Mutational analysis of a minibinder against a Nocardia archease domain-containing protein

The target was an archease domain-containing protein from Nocardia, possibly a single domain of it.

Target sequence: MAFQGRYLSPAPNLEPPLRPCCAHALPVPHAPPPCRNRVARNDSERVGTVAPRLPARGAHPEIAPIDVEVCAGARKFAWRTAQVALEVLDGRRPPAQLATIADAAVVAAVRTLVGARLVPGRELGAAVLTRIDVVMVDSTRAEVCGGYDRGPRHFALAAGITRGRRGWRMTVFRVR

Starting binder sequence: SLDLEYEIDIGRALVWLEAYDKRTKKLYDIIFDKENLEVKVFFVNGDEPVSEEEKKEILKQAKEYIKKQLQ

Predicted starting complex, target first:
């Protein structure tokens, strides 16, 4: 089921440079990502959503297609907010700027990692966000996975985001 | 078969599996789509690169482990 090589590597070569450095420095700032996944399948299989002008939506009462603009908005938000969170972890941005786009629990977890010097791979340099993928759970919730580099090492991240009346907010953020 | 130690986080749409291979001292971070087990993220940290055969075996065992945990 998993794609070989090409999917698992951003380049033709499968393995970026590796260094053994973080086995003991794997802080978990918060709870695991949210536990719902129905929307991801709908996104991948329902490109070209049903034309919006007809009551044809009534024919599928339990599963509505997610608006492409909502998906695009989630992706843009996830990229920006992951970048802000990484910059706060690096001490390059004040935590208050994360507080405007993330829940208090996320900000508290990030502050704890910084204050306890538990930021994964911090000694390797500043984080550079390299990829973000967003899987929609429904029109108001999505889960985020991605990667960032510190020097030659690749790190994963995950997050949960939720859309409210003021836009998207990050509700879960996890690095290891 | 590899002797992998796992830590798993199960979300609504994603599964993050961290696997440690005691023999090679490699630590894997793998994130899957929960429904179809498509690999979204695959990172490895260790002194030596992962061979294609080693990668296939790790993914095979990881997916077996995930299916067990999702039962």
């Amino acid at each position: 089921m998993a794609f070989q090589g090409r999917y698992l590597s951003p380049a033709p070569n499968l393995e970026p440079p590796l260094r053994p450095c973080c086995a003991h420095a794997l802080p978990v700032p918060h709870a695991p990502p949210p536990c719902r996944n129905r929307v991801a399948r709908n996104d991948s299989e329902r490109v070209g959503t049903v034309a919006p002008r007809l009551p044809a939506r009534g024919a599928h009462p339990e599963i509505a297609p997610i608006d492409v603009e909502v998906c695009a908005g989630a992706r843009k938000f996830a990229w920006r907010t992951a970048q802000v969170a990484l910059e706060v972890l690096d001490g390059r941005r004040p935590p208050a700027q994360l507080a405007t786009i993330a829940d208090a629990a996320v900000v508290a977890a990030v502050r704890t990692l910084v204050g306890a010097r538990l930021v994964p791979g911090r000694e390797l340099g500043a984080a550079v966000l390299t990829r973000i993928d967003v899987v929609m759970v429904d029109s108001t919730r999505a889960e985020v996975c991605g990667g960032y580099d510190r020097g030659p090492r690749h790190f994963a991240l995950a997050a949960g985001i939720t859309r409210g009346r003021r836009g998207w907010r990050m509700t879960v953020f996890r690095v290891r | 078969s590899l002797d992998l130690e796992y830590e798993i986080d199960i979300g609504r749409a994603l599964v993050w599996l961290e696997a440690y291979d005691k023999r090679t001292k490699k630590l894997y971070d793998i994130i899957f789509d929960k429904e179809n087990l498509e690999v979204k993220v695959f990172f490895v940290n260790g002194d030596e690169p992962v061979s294609e055969e080693e990668k296939k075996e790790i993914l095979k065992q990881a997916k077996e482990y995930i299916k067990k945990q999702l039962q």

All structures and changes in binding reported here were predicted, not measured.

(1) The first binder variant combined V41M and V44N. V41 had rested against target C145 and G146, while V44 had no stable contact. Under these mutations, predicted affinity fell below that of the starting design, which remained the running best. The binder shifted and M41 additionally reached target R131, while N44 stayed unengaged. These contacts did not explain the decline.

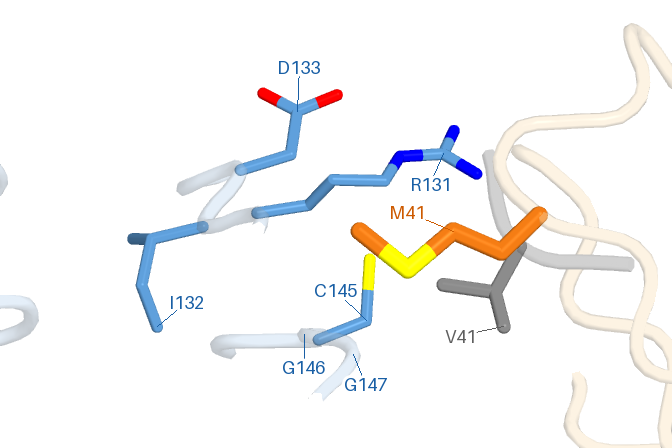
Binder V41M, with the old binder overlaid on the new pose, showing the old side chain in gray, the new in orange and target residues including R131, C145 and G146 in blue. Dashes in these pictures mark polar contacts in a single prediction; the description keeps to bonds found in a majority of the models.

(2) E7D and G11S altered a strand residue that had grazed target R176 and a loop residue that had grazed target E143. The result was predicted to be a better binder and became the running best. D7 formed a salt bridge with target R176, and S11 a hydrogen bond with target E143. Either new polar interaction could have contributed.

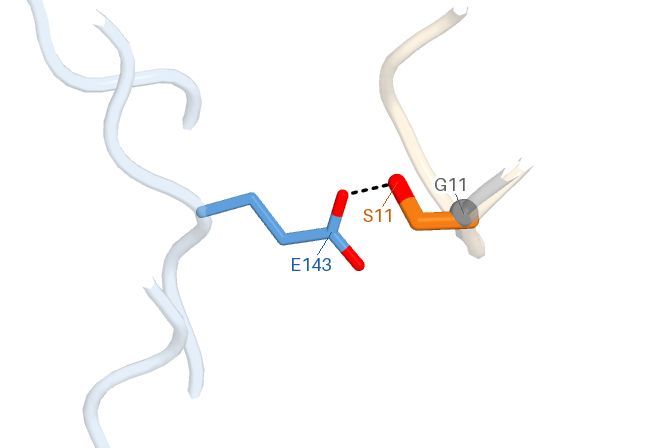
Binder G11S beside target E143, with the old binder overlaid on the new pose.

(3) L27S and E35Y replaced binder residues that had no persistent target contact in the running best. This variant was expected to bind much worse. Y35 lay against target P32, but binder D7 lost its salt bridge to target R176 and binder N45 left target R153. Those losses, or a strand destabilized by serine, may have been responsible.

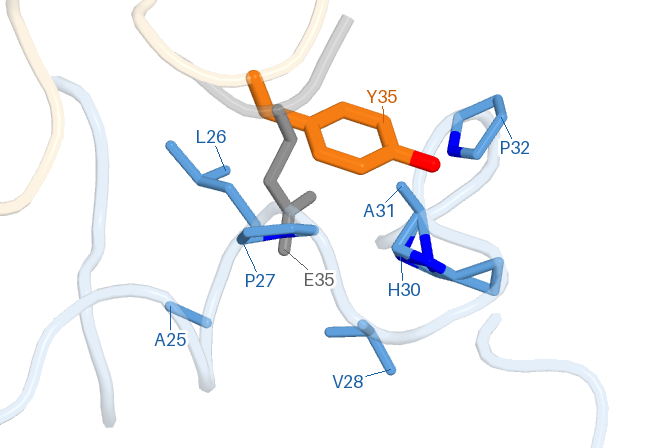
Binder E35Y near target H30, A31 and P32.

(4) I31F was paired with V44N; I31 had contacted target C145, and V44 had brushed target H154. With the binder so modified, its computed affinity fell. F31 extended to target A156 and A158, but amid other rearrangements binder W16 lost target V175 and binder F43 lost target H154. The added ring may have crowded these aromatic residues.

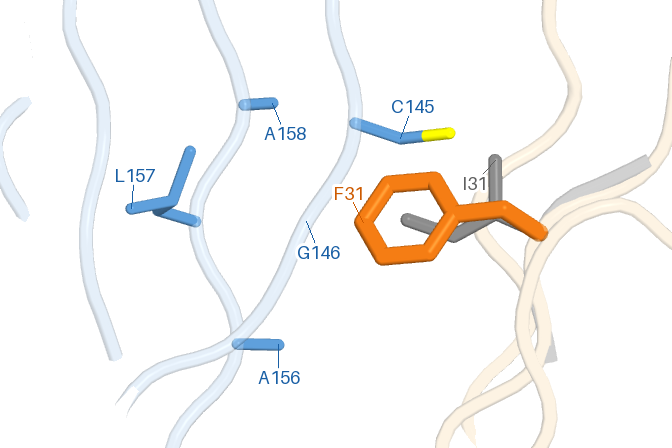
Binder I31F near target C145, A156 and A158, with the old binder overlaid on the new pose.

(5) R12K and V44F were introduced together. R12 had touched target V137 and hydrogen-bonded through the backbone to target E143, close to the like-charged target R141; V44 had skimmed target H154. Predicted affinity was compromised. K12 kept the hydrogen bond and the unfavorable charge but lost V137, while F44 met target L14. The lysine may have given up packing without relieving repulsion.

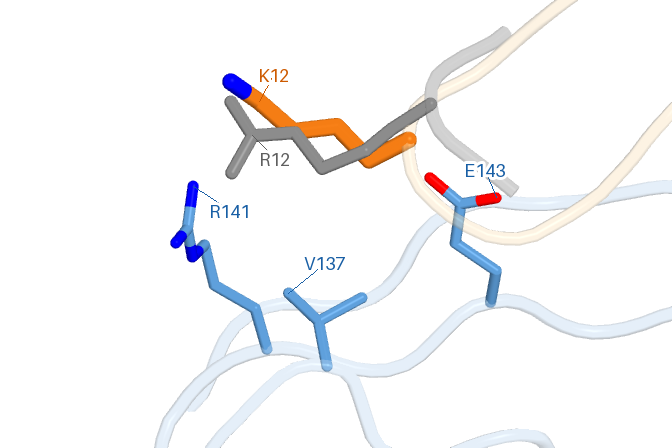
Binder R12K with target V137, R141 and E143.

(6) S11G and V41I changed the serine bonded to target E143 and the valine lying on target C145 and G146. Under this pair, modelled affinity held about steady, and the running best was retained. The serine's hydrogen bond disappeared, while I41 gained target R131 and binder L14 gained target V144. Extra packing may have offset the lost bond, or neither change mattered much.

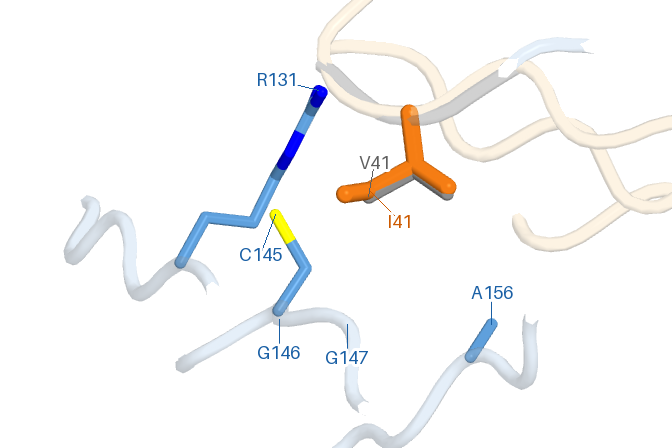
Binder V41I near target R131, C145 and G146, with the old binder overlaid on the new pose.

(7) R12E reversed the charge of the loop residue beside target V137, R141 and E143, and D47G replaced a loop residue with no stable contact. The variant was predicted to be a better binder than the running best and replaced it. E12 preserved the V137 contact and backbone hydrogen bond and formed a salt bridge with R141. Turning repulsion into attraction plausibly outweighed the nearby negative charge of target E143, although a contribution from D47G could not be excluded.

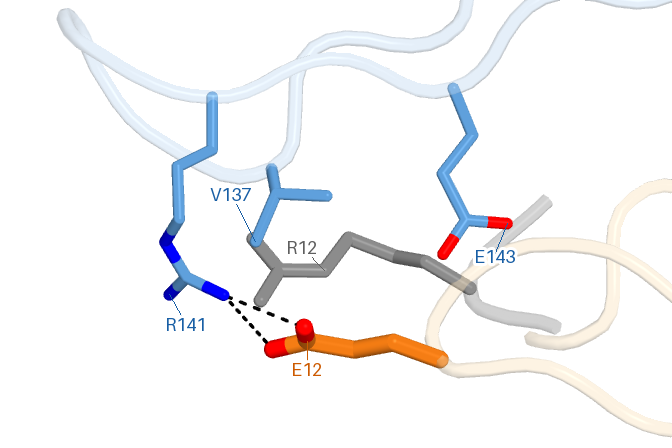
Binder R12E with target V137, R141 and E143.

(8) W16F and E18R lay in the binder's second strand. W16 had covered target A156 to A158 and R174 to R176, and E18 had lightly touched R176. This variant was predicted to bind worse. F16 retained only target A158, and R18 pressed a positive charge against target R176. The smaller ring's reduced coverage and charge repulsion were both plausible causes.

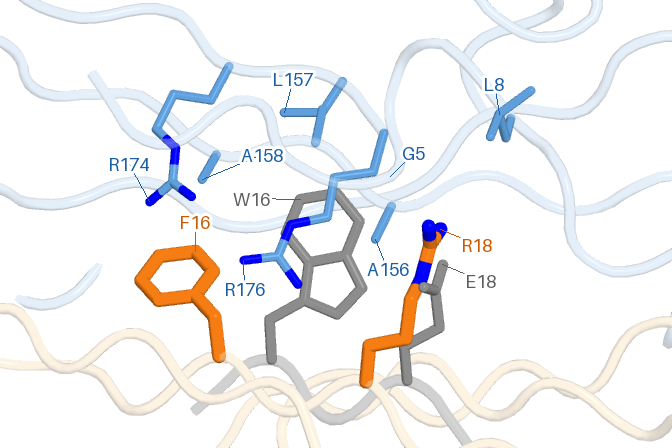
Binder W16F and E18R near target A156, L157, A158, R174 and R176.

(9) A13N was combined with D29W. A13 had nestled against target V135 and E143, with a backbone hydrogen bond to the latter, and D29 had just reached target A156. With these mutations in the binder, predicted affinity fell sharply. No reliable binding pose emerged, so new contacts could not be assigned. Either larger side chain may have lacked room.

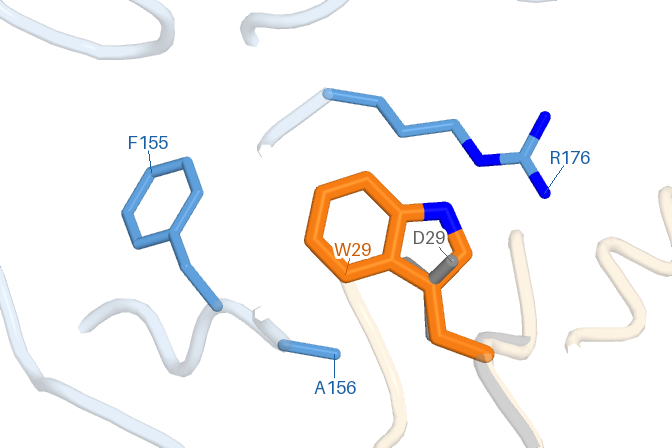
Binder D29W near target F155, A156 and R176, with the variant overlaid on the earlier design's pose.

(10) D33L and V41E affected, respectively, a marginal contact with target V135 and packing against target C145 and G146. Computed affinity was severely compromised. L33 settled against V135, and E41 formed a salt bridge with target R131 but left C145. The cost of placing a carboxylate on a largely nonpolar patch may have exceeded the benefit of the bridge, though losing the acid at position 33 could also have mattered.

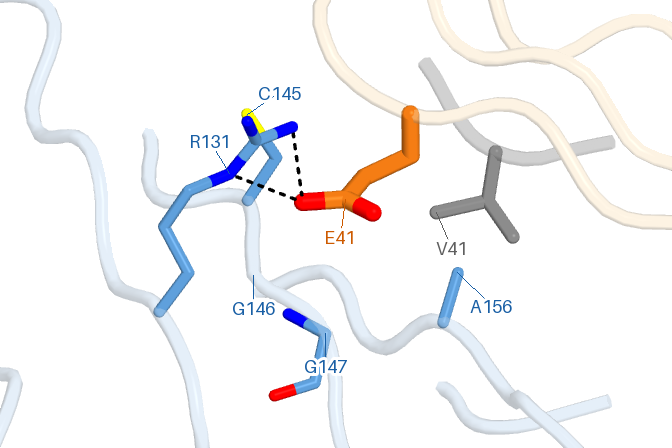
Binder V41E near target R131, C145 and G146.

(11) E12L and L14E changed two binder residues with backbone hydrogen bonds to target E143. E12 had also engaged target V137 and R141, and L14 had lain against target E143 and C145. Under these mutations, predicted affinity dropped steeply. The binder could not be placed with confidence. Leucine could not sustain the R141 salt bridge, and E14 would presumably have been repelled by target E143.

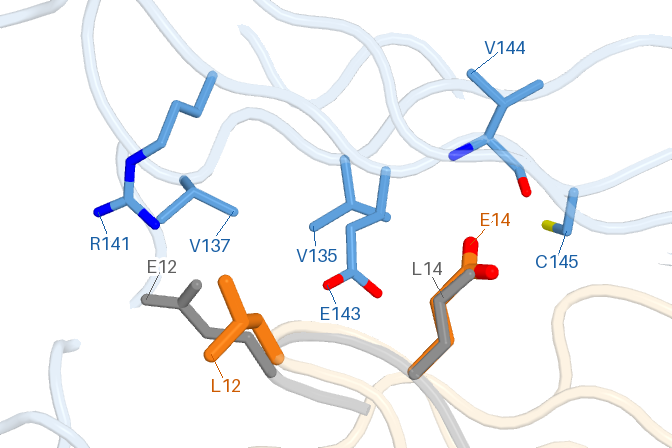
Binder E12L and L14E near target V137, R141, E143 and C145, with the variant overlaid on the earlier design's pose.

(12) L27H accompanied N45M. L27 had no lasting target contact, whereas N45 had leaned on target R153 and hydrogen-bonded to the backbone of target H154. The result was expected to be a poorer binder than the running best. H27 remained unengaged, and M45 only grazed R153 and H154. Loss of the asparagine's hydrogen bond was a reasonable explanation, though it was not tested alone.

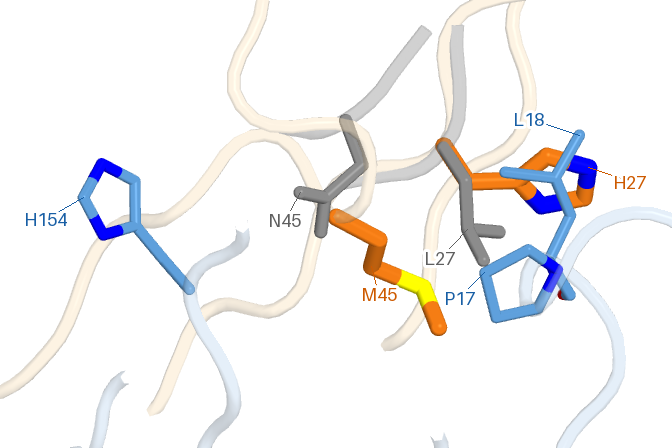
Binder N45M and L27H with target P17, L18 and H154, with the old binder overlaid on the new pose.

(13) D33E and V41M lengthened the aspartate that had grazed target V135 and the valine on target C145 and G146. This variant was predicted to bind better and became the running best. In a different pose, E33 packed against V135, and M41 spanned target R131, C145 and G146. Longer side chains may have improved the fit without altering charge. Since V41M had also appeared in variant 1, that decline may have reflected V44N or the different sequence background.

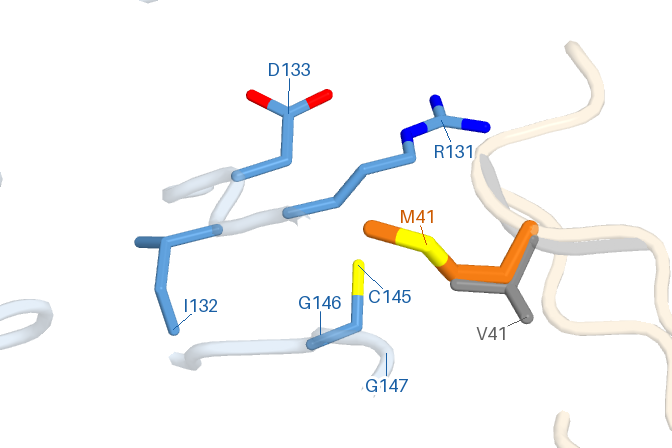
Binder V41M near target R131, D133, C145 and G146, with the old binder overlaid on the new pose.

(14) V44N and N45A replaced the valine that had brushed target H154 and the asparagine engaged with target R153 and H154. Once the binder carried both, its modelled affinity fell greatly. N44 remained peripheral, A45 made only a backbone-to-backbone hydrogen bond with H154, and binder E33 lost target V135. The backbone bond apparently did not compensate for what was lost, and replacing the strand-favoring valine may have added to the cost.

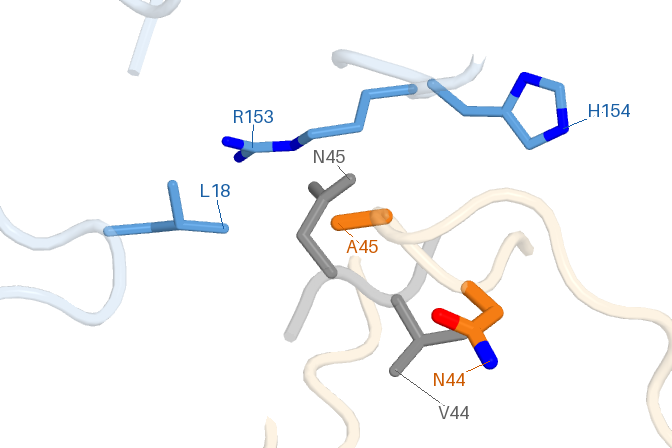
Binder V44N and N45A near target L18, R153 and H154.

(15) N45A was paired with G46Q. N45 had contacted target R153 and the backbone of target H154, while the loop residue G46 had no stable partner. Predicted affinity was strongly compromised. A45 scarcely reached R153 and lacked the hydrogen bond, and Q46 gained no steady contact. This again suggested a role for the asparagine, although the loop may also have needed glycine's flexibility.

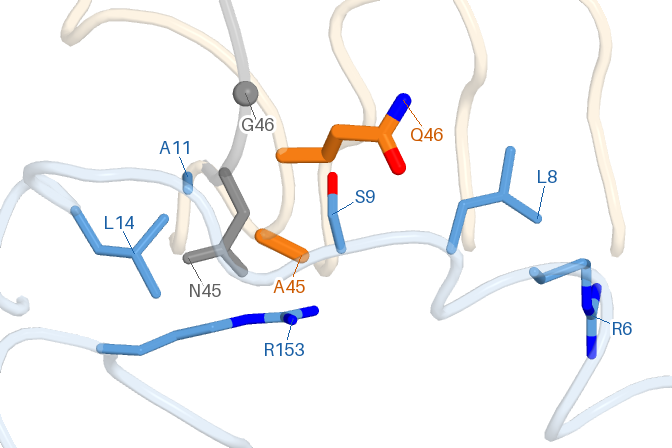
Binder N45A and G46Q with target residues including R6, L8 and R153, with the old binder overlaid on the new pose.

The best design overall was variant 13, which carried E7D, G11S, R12E, D33E, V41M and D47G. It was predicted to bind far better than the starting design, with a confidently modelled interface.

Final binder sequence: SLDLEYDIDISEALVWLEAYDKRTKKLYDIIFEKENLEVKMFFVNGGEPVSEEEKKEILKQAKEYIKKQLQ

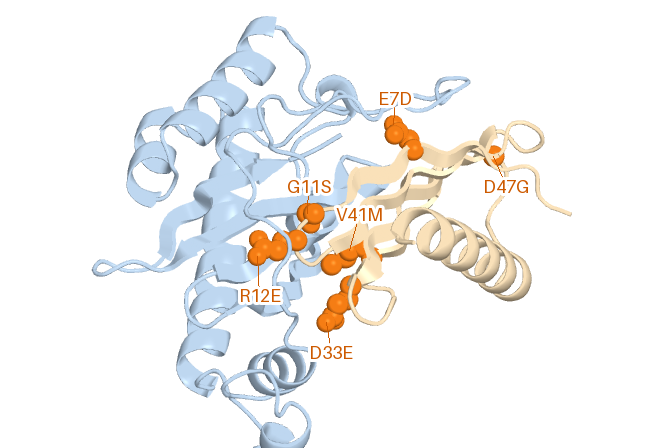
The final complex, with the target in pale blue, the binder in pale orange and side chains differing from the start as orange spheres.

The predictions favored a hydrophobic binder face laid across the target's strands. Binder W16 supplied a large aromatic surface over target A156 to A158 and R174 to R176, and binder F43, which was never varied, covered target G147 and H154 to A156. Around target C145, the preferred residues were aliphatic or flexible and uncharged: isoleucine at binder position 31 and methionine at 41.

Around this face, the predictions favored matched polar groups. Binder residues 11 to 14 held target E143 through a serine and backbone hydrogen bonds, with an acid at 12 facing target R141, a small residue at 13 and leucine at 14. Binder D9 and K40 formed salt bridges with target R174 and D133, respectively; binder E33 reached target V135, and binder N45 bonded to the backbone of target H154. In the final pose, binder D7 engaged target C22 rather than R176.

Disfavored variants included those with positive charge beside target R141 or R176, acids at binder positions 14 or 41, a smaller ring at 16, extra bulk at 13, 29 or 31, or replacement of L27, V44 or N45. Because all mutations were made in pairs, these single-position preferences remained inferences.